# Substitutions in a minibinder against an RNA 2',3'-cyclic phosphodiesterase

The binder covers a surface of strands and arginine-rich loops, together with the N-terminus, on an RNA 2',3'-cyclic phosphodiesterase from Nocardiaceae. It has 84 residues and makes contact through three helices and a short tail. All structures are modelled, and binding effects are predicted from them rather than measured.

Target sequence: MVQSVELLLDDAAEAEVRRQWRLLAEAGVHSPASDHRPHVTLGVARQIWPRIEQALGALEFRPVPARLGGLLVFGARNPILVRSVVPSEALLDLHQRVFSVLAPCPGVPANVRPDAWTPHVTLARRVKPQQIGEAVHAVATDRDFPATFVGIRRWDGDRRRDWPVADRDEAR

Starting binder, the first incumbent: GYDDANEVSIEKFEEELESFLERLEKAVDDGDEEELEDLYDEMDEFFEEVEEAAEDSNNPDLFEEILERADDALMFIEKWLYGV

Co-folded model of the target and the binder:
């Protein structure tokens, strides 16, 4: 069904995103289930071939300092509320390197191309349009807050499995 | 068991889900983003119908797998349209 490559947050930032998920759930807004993990999607494909898997595993990864920013709404009929990530030069460079590896795969959507990518962490999905104001109020912050991207994972949507392709330090 | 009516309902929901998945695959192959948005709306309504059926059932666990499959399809569309 779907294959993705995703950045993972440091423990403190992940805990803060999960806290925001709980605030949304308490407000009656659909948030990701507790067994899901906060992440930033770097790339998507219908299928990732074994040679491309190997190339992903060979990417050099170092932790990326980041800031989680303001709220964005994707879509109108069934809005998705997300926390933006400030698109630093280092983050955009990492994304471009991952996209270059994935690009030959079938079914890569336009929104993960370097010139079309909006980095974000999902906070709420299947939001009713009338709930947008309440959802924003529940999780808005006065300013950006810090995070660190500490690893890259593969997500296999067909098998509901993940595994690291890079971790917090270069793999041994 | 005692949930034979639930099993008939699940079979009908599974048939509807398979029909949605066929449309979804074609929409992806064609790059048809408008159809993907239409599918998302229809599958969101479908998901709610299955949830209501599960809540009304005396054995809601029977609906767990179809709800997971429907949610996976919704998340697939979300990743496709928005990269979420």
């Amino acid at each position: 069904m779907v294959q993705s490559v995703e950045l993972l947050l440091d423990d403190a930032a992940e805990a803060e995103v999960r806290r925001q998920w709980r605030l949304l759930a308490e407000a009656g807004v659909h948030s990701p289930a507790s067994d899901h993990r906060p992440h930033v999607t770097l790339g998507v494909a219908r299928q990732i071939w074994p040679r491309i898997e190997q190339a992903l595993g060979a990417l050099e990864f170092r932790p990326v300092p980041a800031r989680l920013g303001g709220l964005l709404v994707f879509g109108a009929r069934n809005p998705i509320l997300v926390r933006s990530v400030v698109p630093s030069e280092a983050l955009l460079d990492l994304h471009q390197r991952v996209f270059s590896v994935l690009a030959p795969c079938p079914g890569v959507p336009a929104n993960v191309r370097p010139d079309a990518w909006t980095p974000h962490v999902t906070l709420a999905r299947r939001v009713k349009p009338q709930q947008i104001g309440e959802a924003v109020h529940a999780v808005a912050t006065d300013r950006d807050f810090p995070a660190t991207f500490v690893g890259i994972r593969r997500w296999d949507g067909d098998r509901r499995r993940d595994w690291p392709v890079a971790d917090r330090d270069e793999a041994r | 068991g005692y949930d034979d009516a639930n099993e008939v309902s699940i079979e009908k929901f599974e048939e509807e889900l398979e029909s949605f998945l066929e449309r979804l695959e074609k929409a992806v192959d064609d790059g048809d983003e408008e159809e993907l948005e239409d599918l998302y709306d229809e599958m969101d309504e479908f998901f709610e119908e299955v949830e209501e059926a599960a809540e009304d059932s005396n054995n809601p666990d029977l609906f767990e797998e179809i709800l997971e499959r429907a949610d996976d399809a919704l998340m697939f569309i979300e990743k496709w349209l928005y990269g979420v």

Each mutant is made from the incumbent, the best design so far. Substituted positions always belong to the binder.

## 1. F to Y at position 47, W to Y at position 80

F47 rests against target R126. W80 contacts target R46, G107 and P109, and its backbone hydrogen-bonds to N111. The mutant is predicted to bind about as well as the incumbent, which stands. Y47 still meets R126, while Y80 keeps only P109 and the backbone bond, suggesting that the full indole surface is dispensable.

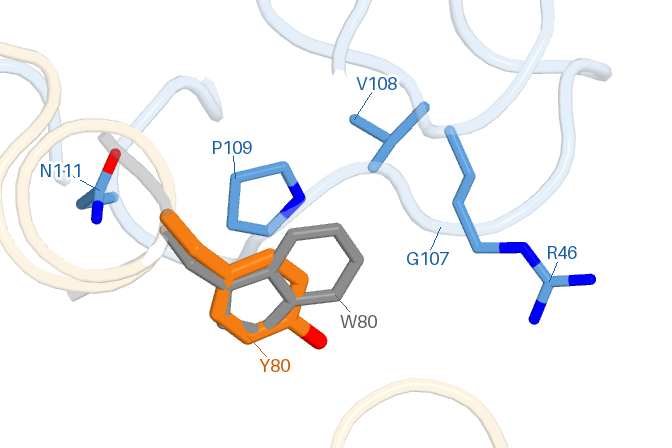
W to Y at position 80 near target R46, G107, P109 and N111, with the old side chain gray, the new one orange and target residues blue. The close-ups each come from a single predicted structure, whose polar contacts are dashed; the description keeps to bonds found in a majority of the models.

## 2. D to W at position 71, Y to I at position 82

D71 forms a salt bridge with target R125, and Y82 lies against target F74, G75 and I80. In the model, the pair seems to hurt binding severely and is dropped. W71 only grazes R126, and I82 retains F74 and I80 without G75. Poorly placed bulk at 71 or loss of the flat ring at 82 could be responsible.

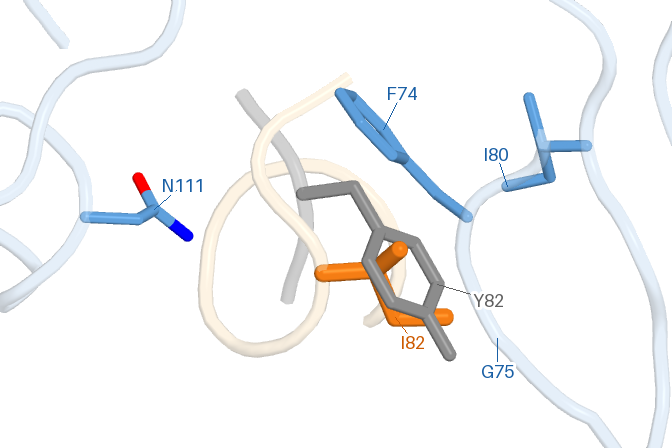
Y to I at position 82, with target F74, G75 and I80.

## 3. L to Y at position 74, E to Y at position 78

L74 skims target R125 and R126. E78 contacts target I80 and pairs with R125. The predicted affinity conferred by these substitutions trails far behind the incumbent's, and neither is kept. Y74 reaches R126, but Y78 touches only I80, losing both packing and charge pairing with R125. Two large rings may fit badly beside these arginines.

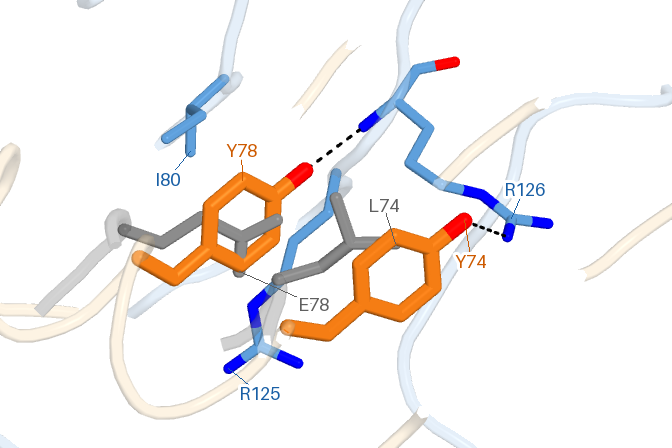
L to Y at position 74 and E to Y at position 78, with target I80, R125 and R126.

## 4. D to E at position 29, A to V at position 73

D29 is salt-bridged to target R46, and A73 just brushes target M1. Predicted binding is about the same, so the incumbent remains. The longer E29 loses the bridge despite its identical charge, and V73 finds no stable partner. The bridge appears to contribute little.

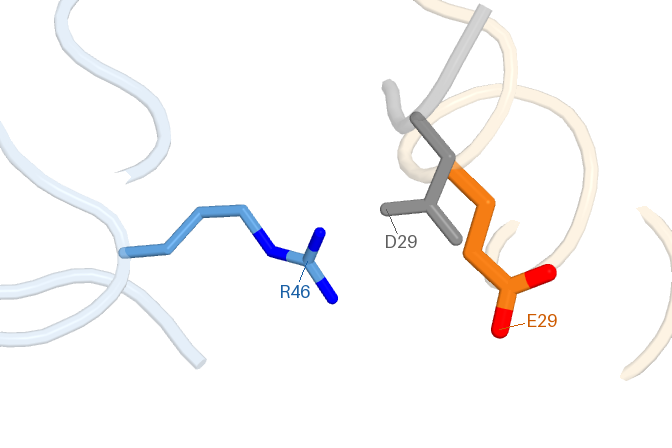
D to E at position 29, with target R46.

## 5. F to H at position 76, W to D at position 80

F76 sits against target M1 and V2, while W80 spans target R46, G107 and P109. The pair seems binding-neutral in the model and is not adopted. H76 keeps both contacts. D80 retains only the backbone bond to N111, and binder K79 and V84 gain contacts with target V44 and T41, respectively. Position 80 probably matters more for its main chain than its ring.

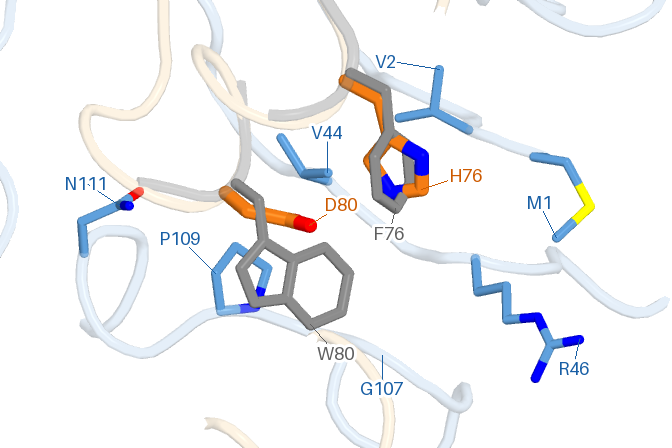
F to H at position 76 and W to D at position 80, with target M1, V2, R46, P109 and N111.

## 6. F to S at position 76, Y to H at position 82

F76 covers target M1 and V2, and Y82 covers target F74, G75 and I80. The mutant's predicted affinity exceeds the incumbent's, and both substitutions are carried forward. S76 still touches M1 and V2, while H82 holds F74 and I80. Binder A73 now meets M1, and binder D72 packs against target R160. Smaller side chains may let the third helix seat better, although neither substitution can be credited alone. H82 gives up G75 just as I82 does, so that contact is unlikely to explain mutant 2.

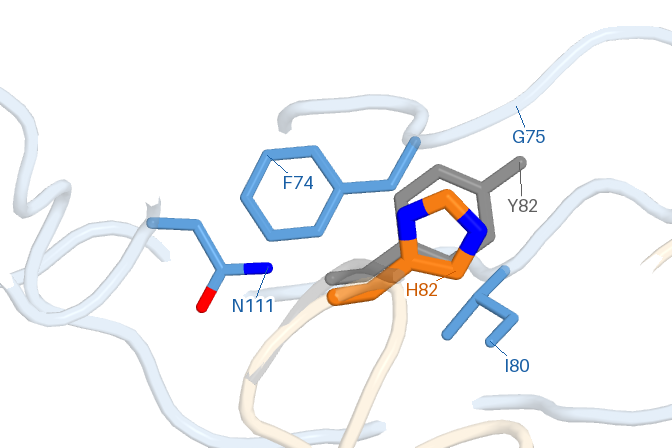
Y to H at position 82, with target F74, G75 and I80.

## 7. M to W at position 75, G to Y at position 83

M75 contacts target H36 and R125, and the backbone of G83 hydrogen-bonds to target T41 and H120. The mutant is expected to bind about as well as the incumbent and is set aside. W75 adds P32. Y83 reaches target F74, G75 and I80, and its backbone bonds to T122 in place of T41. Binder E34 and D38 lose salt bridges to target R77, which may offset these gains.

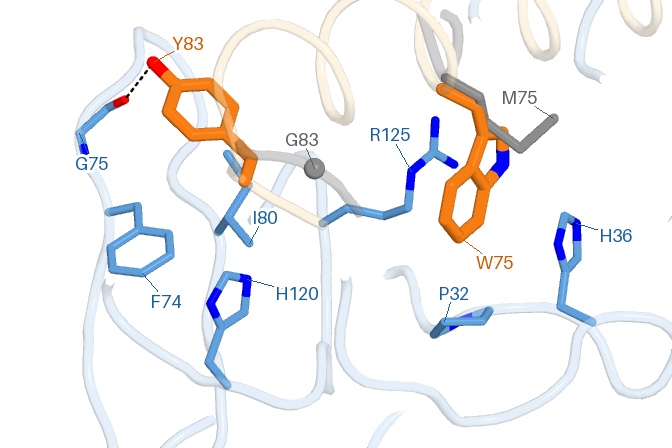
M to W at position 75 and G to Y at position 83, with the old binder superposed on the new pose, near target P32, H36, F74, I80 and H120.

## 8. D to E at position 71, E to L at position 78

D71 and E78 both pair with target R125, and E78 also contacts target I80. The modelled effect on binding seems neutral, leaving the incumbent in place. E71 has no persistent contact, whereas L78 still lies against I80 and R125. Both salt bridges vanish at no apparent cost, so lost charge alone probably does not explain mutants 2 and 3. Packing against R125 may matter more.

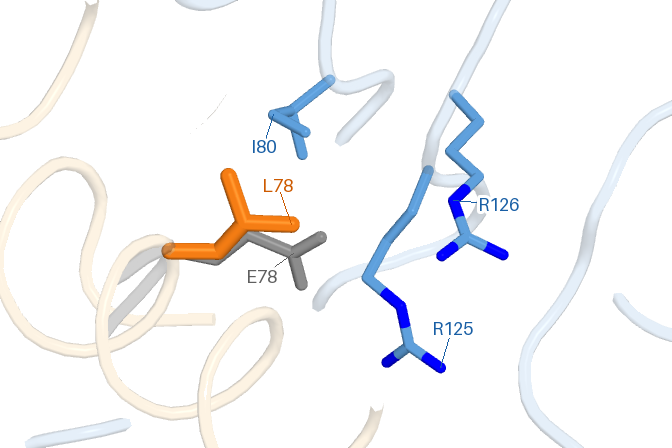
E to L at position 78, with target I80, R125 and R126.

## 9. Y to H at position 40, M to L at position 75

Y40 leans on target N78, and M75 on target H36 and R125. The affinity computed for this pair surpasses that of the incumbent, which the mutant replaces. H40 keeps the N78 contact and adds a hydrogen bond, as suits an imidazole facing an amide. L75 retains only R125. Binder E37 also bonds to N78, L74 settles against target R126, and the H82 backbone bonds to target H120. The richer network at N78 is a plausible cause, though the two substitutions are not separated.

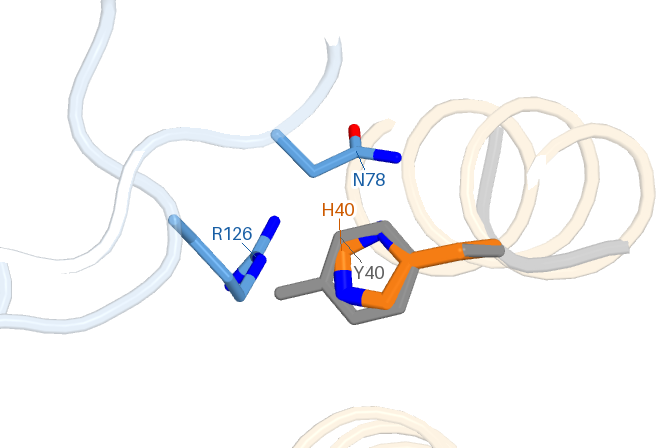
Y to H at position 40, with target N78 and R126.

## 10. E to D at position 65, L to W at position 81

E65 has no lasting target contact, and L81 hydrogen-bonds to target N111 through its backbone. The mutant is predicted to bind more weakly and is discarded. D65 remains unengaged, and W81 keeps the backbone bond without adding contacts. Elsewhere, binder E37 trades its bond to target N78 for a bridge to R77, and binder F47 leaves target R126. The larger ring may shift the pose, but the local contacts offer no explanation.

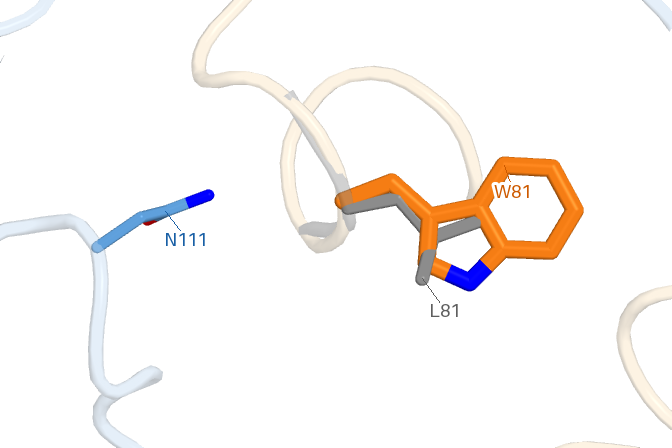
L to W at position 81, with target N111.

## 11. E to D at position 25, L to M at position 74

E25 only grazes target M1, and L74 rests on target R126. The pair seems to leave predicted binding unchanged and is not retained. D25 bonds to the M1 backbone and bridges to R46, but also approaches the like-charged target D158, perhaps cancelling the benefit. M74 preserves the R126 contact, as a similarly sized nonpolar chain might.

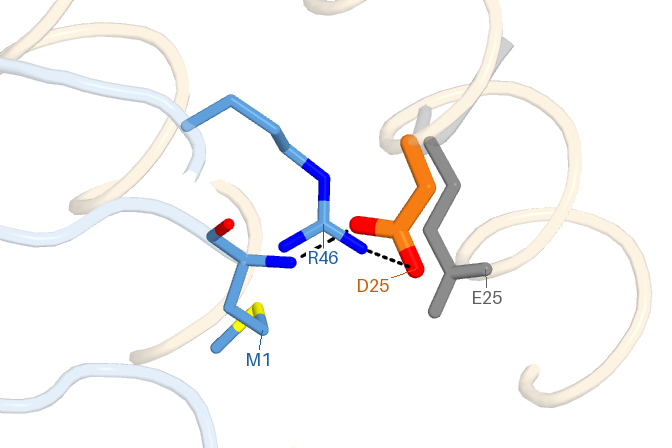
E to D at position 25, with target M1 and R46.

## 12. D to S at position 38, L to G at position 74

D38 is salt-bridged to target R77, and L74 contacts target R126. The mutant's computed affinity falls below that of the incumbent, which stays. S38 hardly reaches R77, G74 loses R126, and binder E37 no longer bonds to target N78. Either lost side chain could matter, and glycine may also destabilize the third helix.

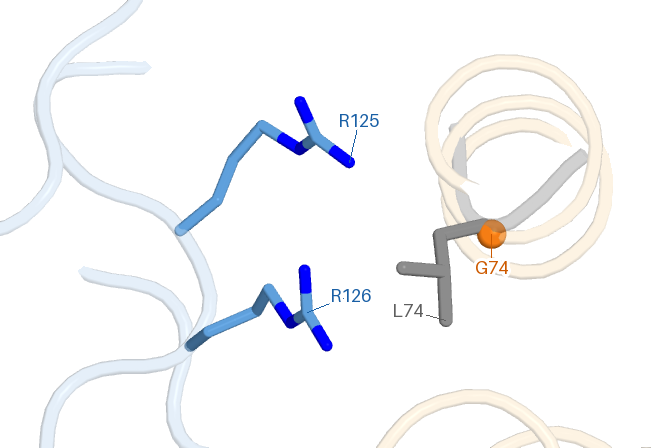
L to G at position 74, with target R125 and R126.

## 13. F to Y at position 47, E to D at position 68

F47 lies against target R126, while E68 has no regular partner in the incumbent. Binding is predicted to be about equal, and neither substitution is taken up. Y47 keeps the contact, and D68 merely skims target R160. As in mutant 1, either ring appears to serve against the arginine.

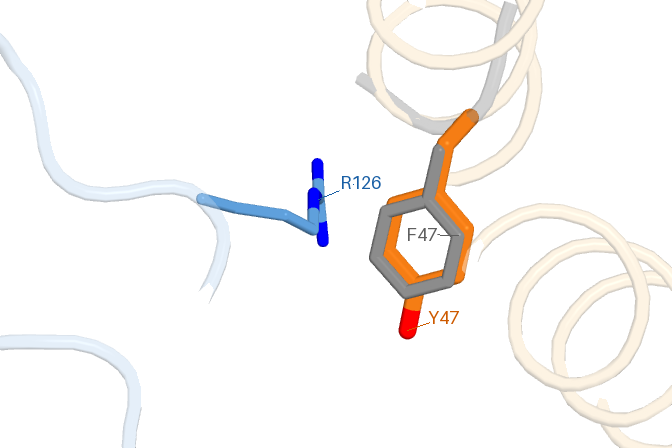
F to Y at position 47, with target R126.

## 14. R to F at position 69, D to N at position 72

R69 brushes target M1, and D72 both contacts and pairs with target R160. In the model, these changes seem neutral for binding, so the incumbent holds. F69 stays peripheral. N72 still lies against R160 and exchanges the salt bridge for a hydrogen bond to the target G157 backbone, possibly an even trade.

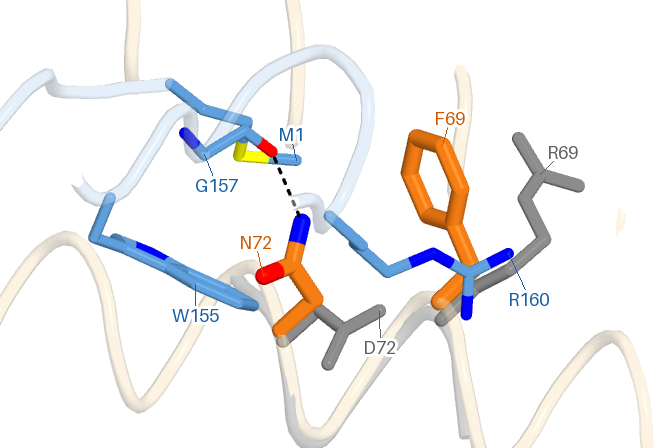
R to F at position 69 and D to N at position 72, with target M1, G157 and R160.

## 15. D to W at position 41, L to Y at position 74

D41 bridges to target R77 and hydrogen-bonds to N78, while L74 meets target R126. The predicted affinity trails the incumbent's, and the pair is rejected. W41 contacts R77 without the bridge and bonds to N78 through its backbone, while binder E37 and H40 both lose their N78 bonds. Disruption of this network is a likely cause. Y74 keeps R126 but also appears in mutant 3, so it may contribute.

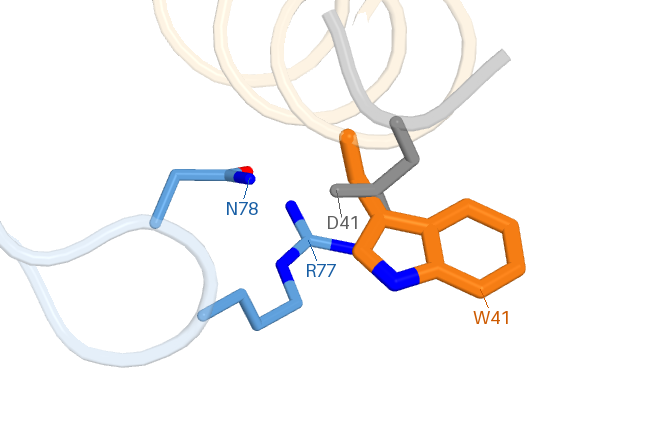
D to W at position 41, with target R77 and N78.

## 16. E to W at position 37, L to Q at position 74

E37 touches target R77 and hydrogen-bonds to N78, and L74 lies on target R126. The mutant is expected to bind less well and is not kept. W37 contacts both R77 and N78 but makes no hydrogen bond. Q74 replaces packing with a hydrogen bond to R126. Each change may offer the wrong chemistry for its site, nonpolar at 37 and polar at 74.

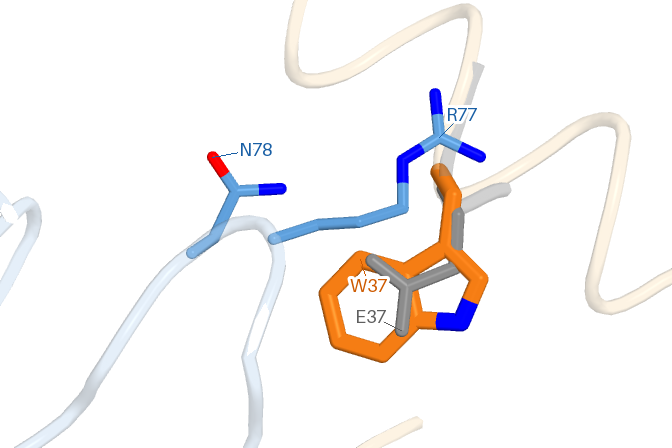
E to W at position 37, with target R77 and N78.

## What the predictions favor

The best design is mutant 9, which carries H40, L75, S76 and H82. It has a confidently modelled interface and is predicted to bind far better than the starting binder.

Final sequence: GYDDANEVSIEKFEEELESFLERLEKAVDDGDEEELEDLHDEMDEFFEEVEEAAEDSNNPDLFEEILERADDALLSIEKWLHGV

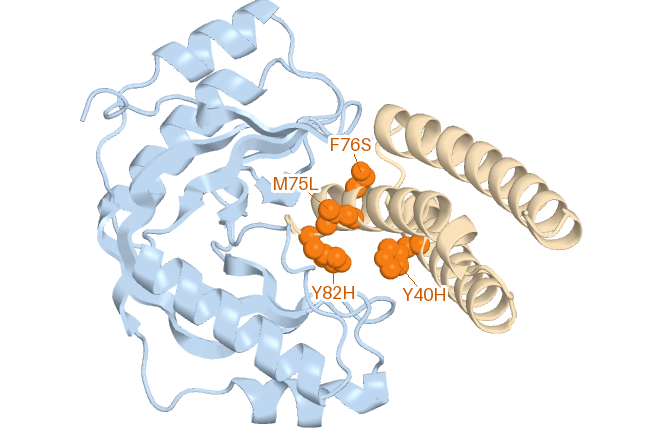
The final complex, with the target pale blue, the binder pale orange and side chains that differ from the start as orange spheres.

Since substitutions come in pairs, preferences at single positions are inferences. At target R77 and N78, the predictions favor a polar cluster of binder E37, D38, H40 and D41. Every mutant that replaces one of these acids has weaker predicted binding, although each also changes position 74.

Beside target R125 and R126, the models favor medium-sized nonpolar chains, L or M at 74 and L at 75, with F or Y at 47. Position 78 accepts E or L, both of which lie against R125. A small S suffices at 76 by the target's N-terminus, and H at 82 suits target F74 and I80. The backbone of binder residues 80 to 84 bonds to target N111, H120 and T41, while the side chain at 80 can vary widely. The salt bridges from 29, 71, 72 and 78 appear replaceable.

The substitutions to avoid, each seen only alongside another, are W at 37, 41, 71 or 81, S at 38, Y at 78, I at 82, and G, Q or Y at 74.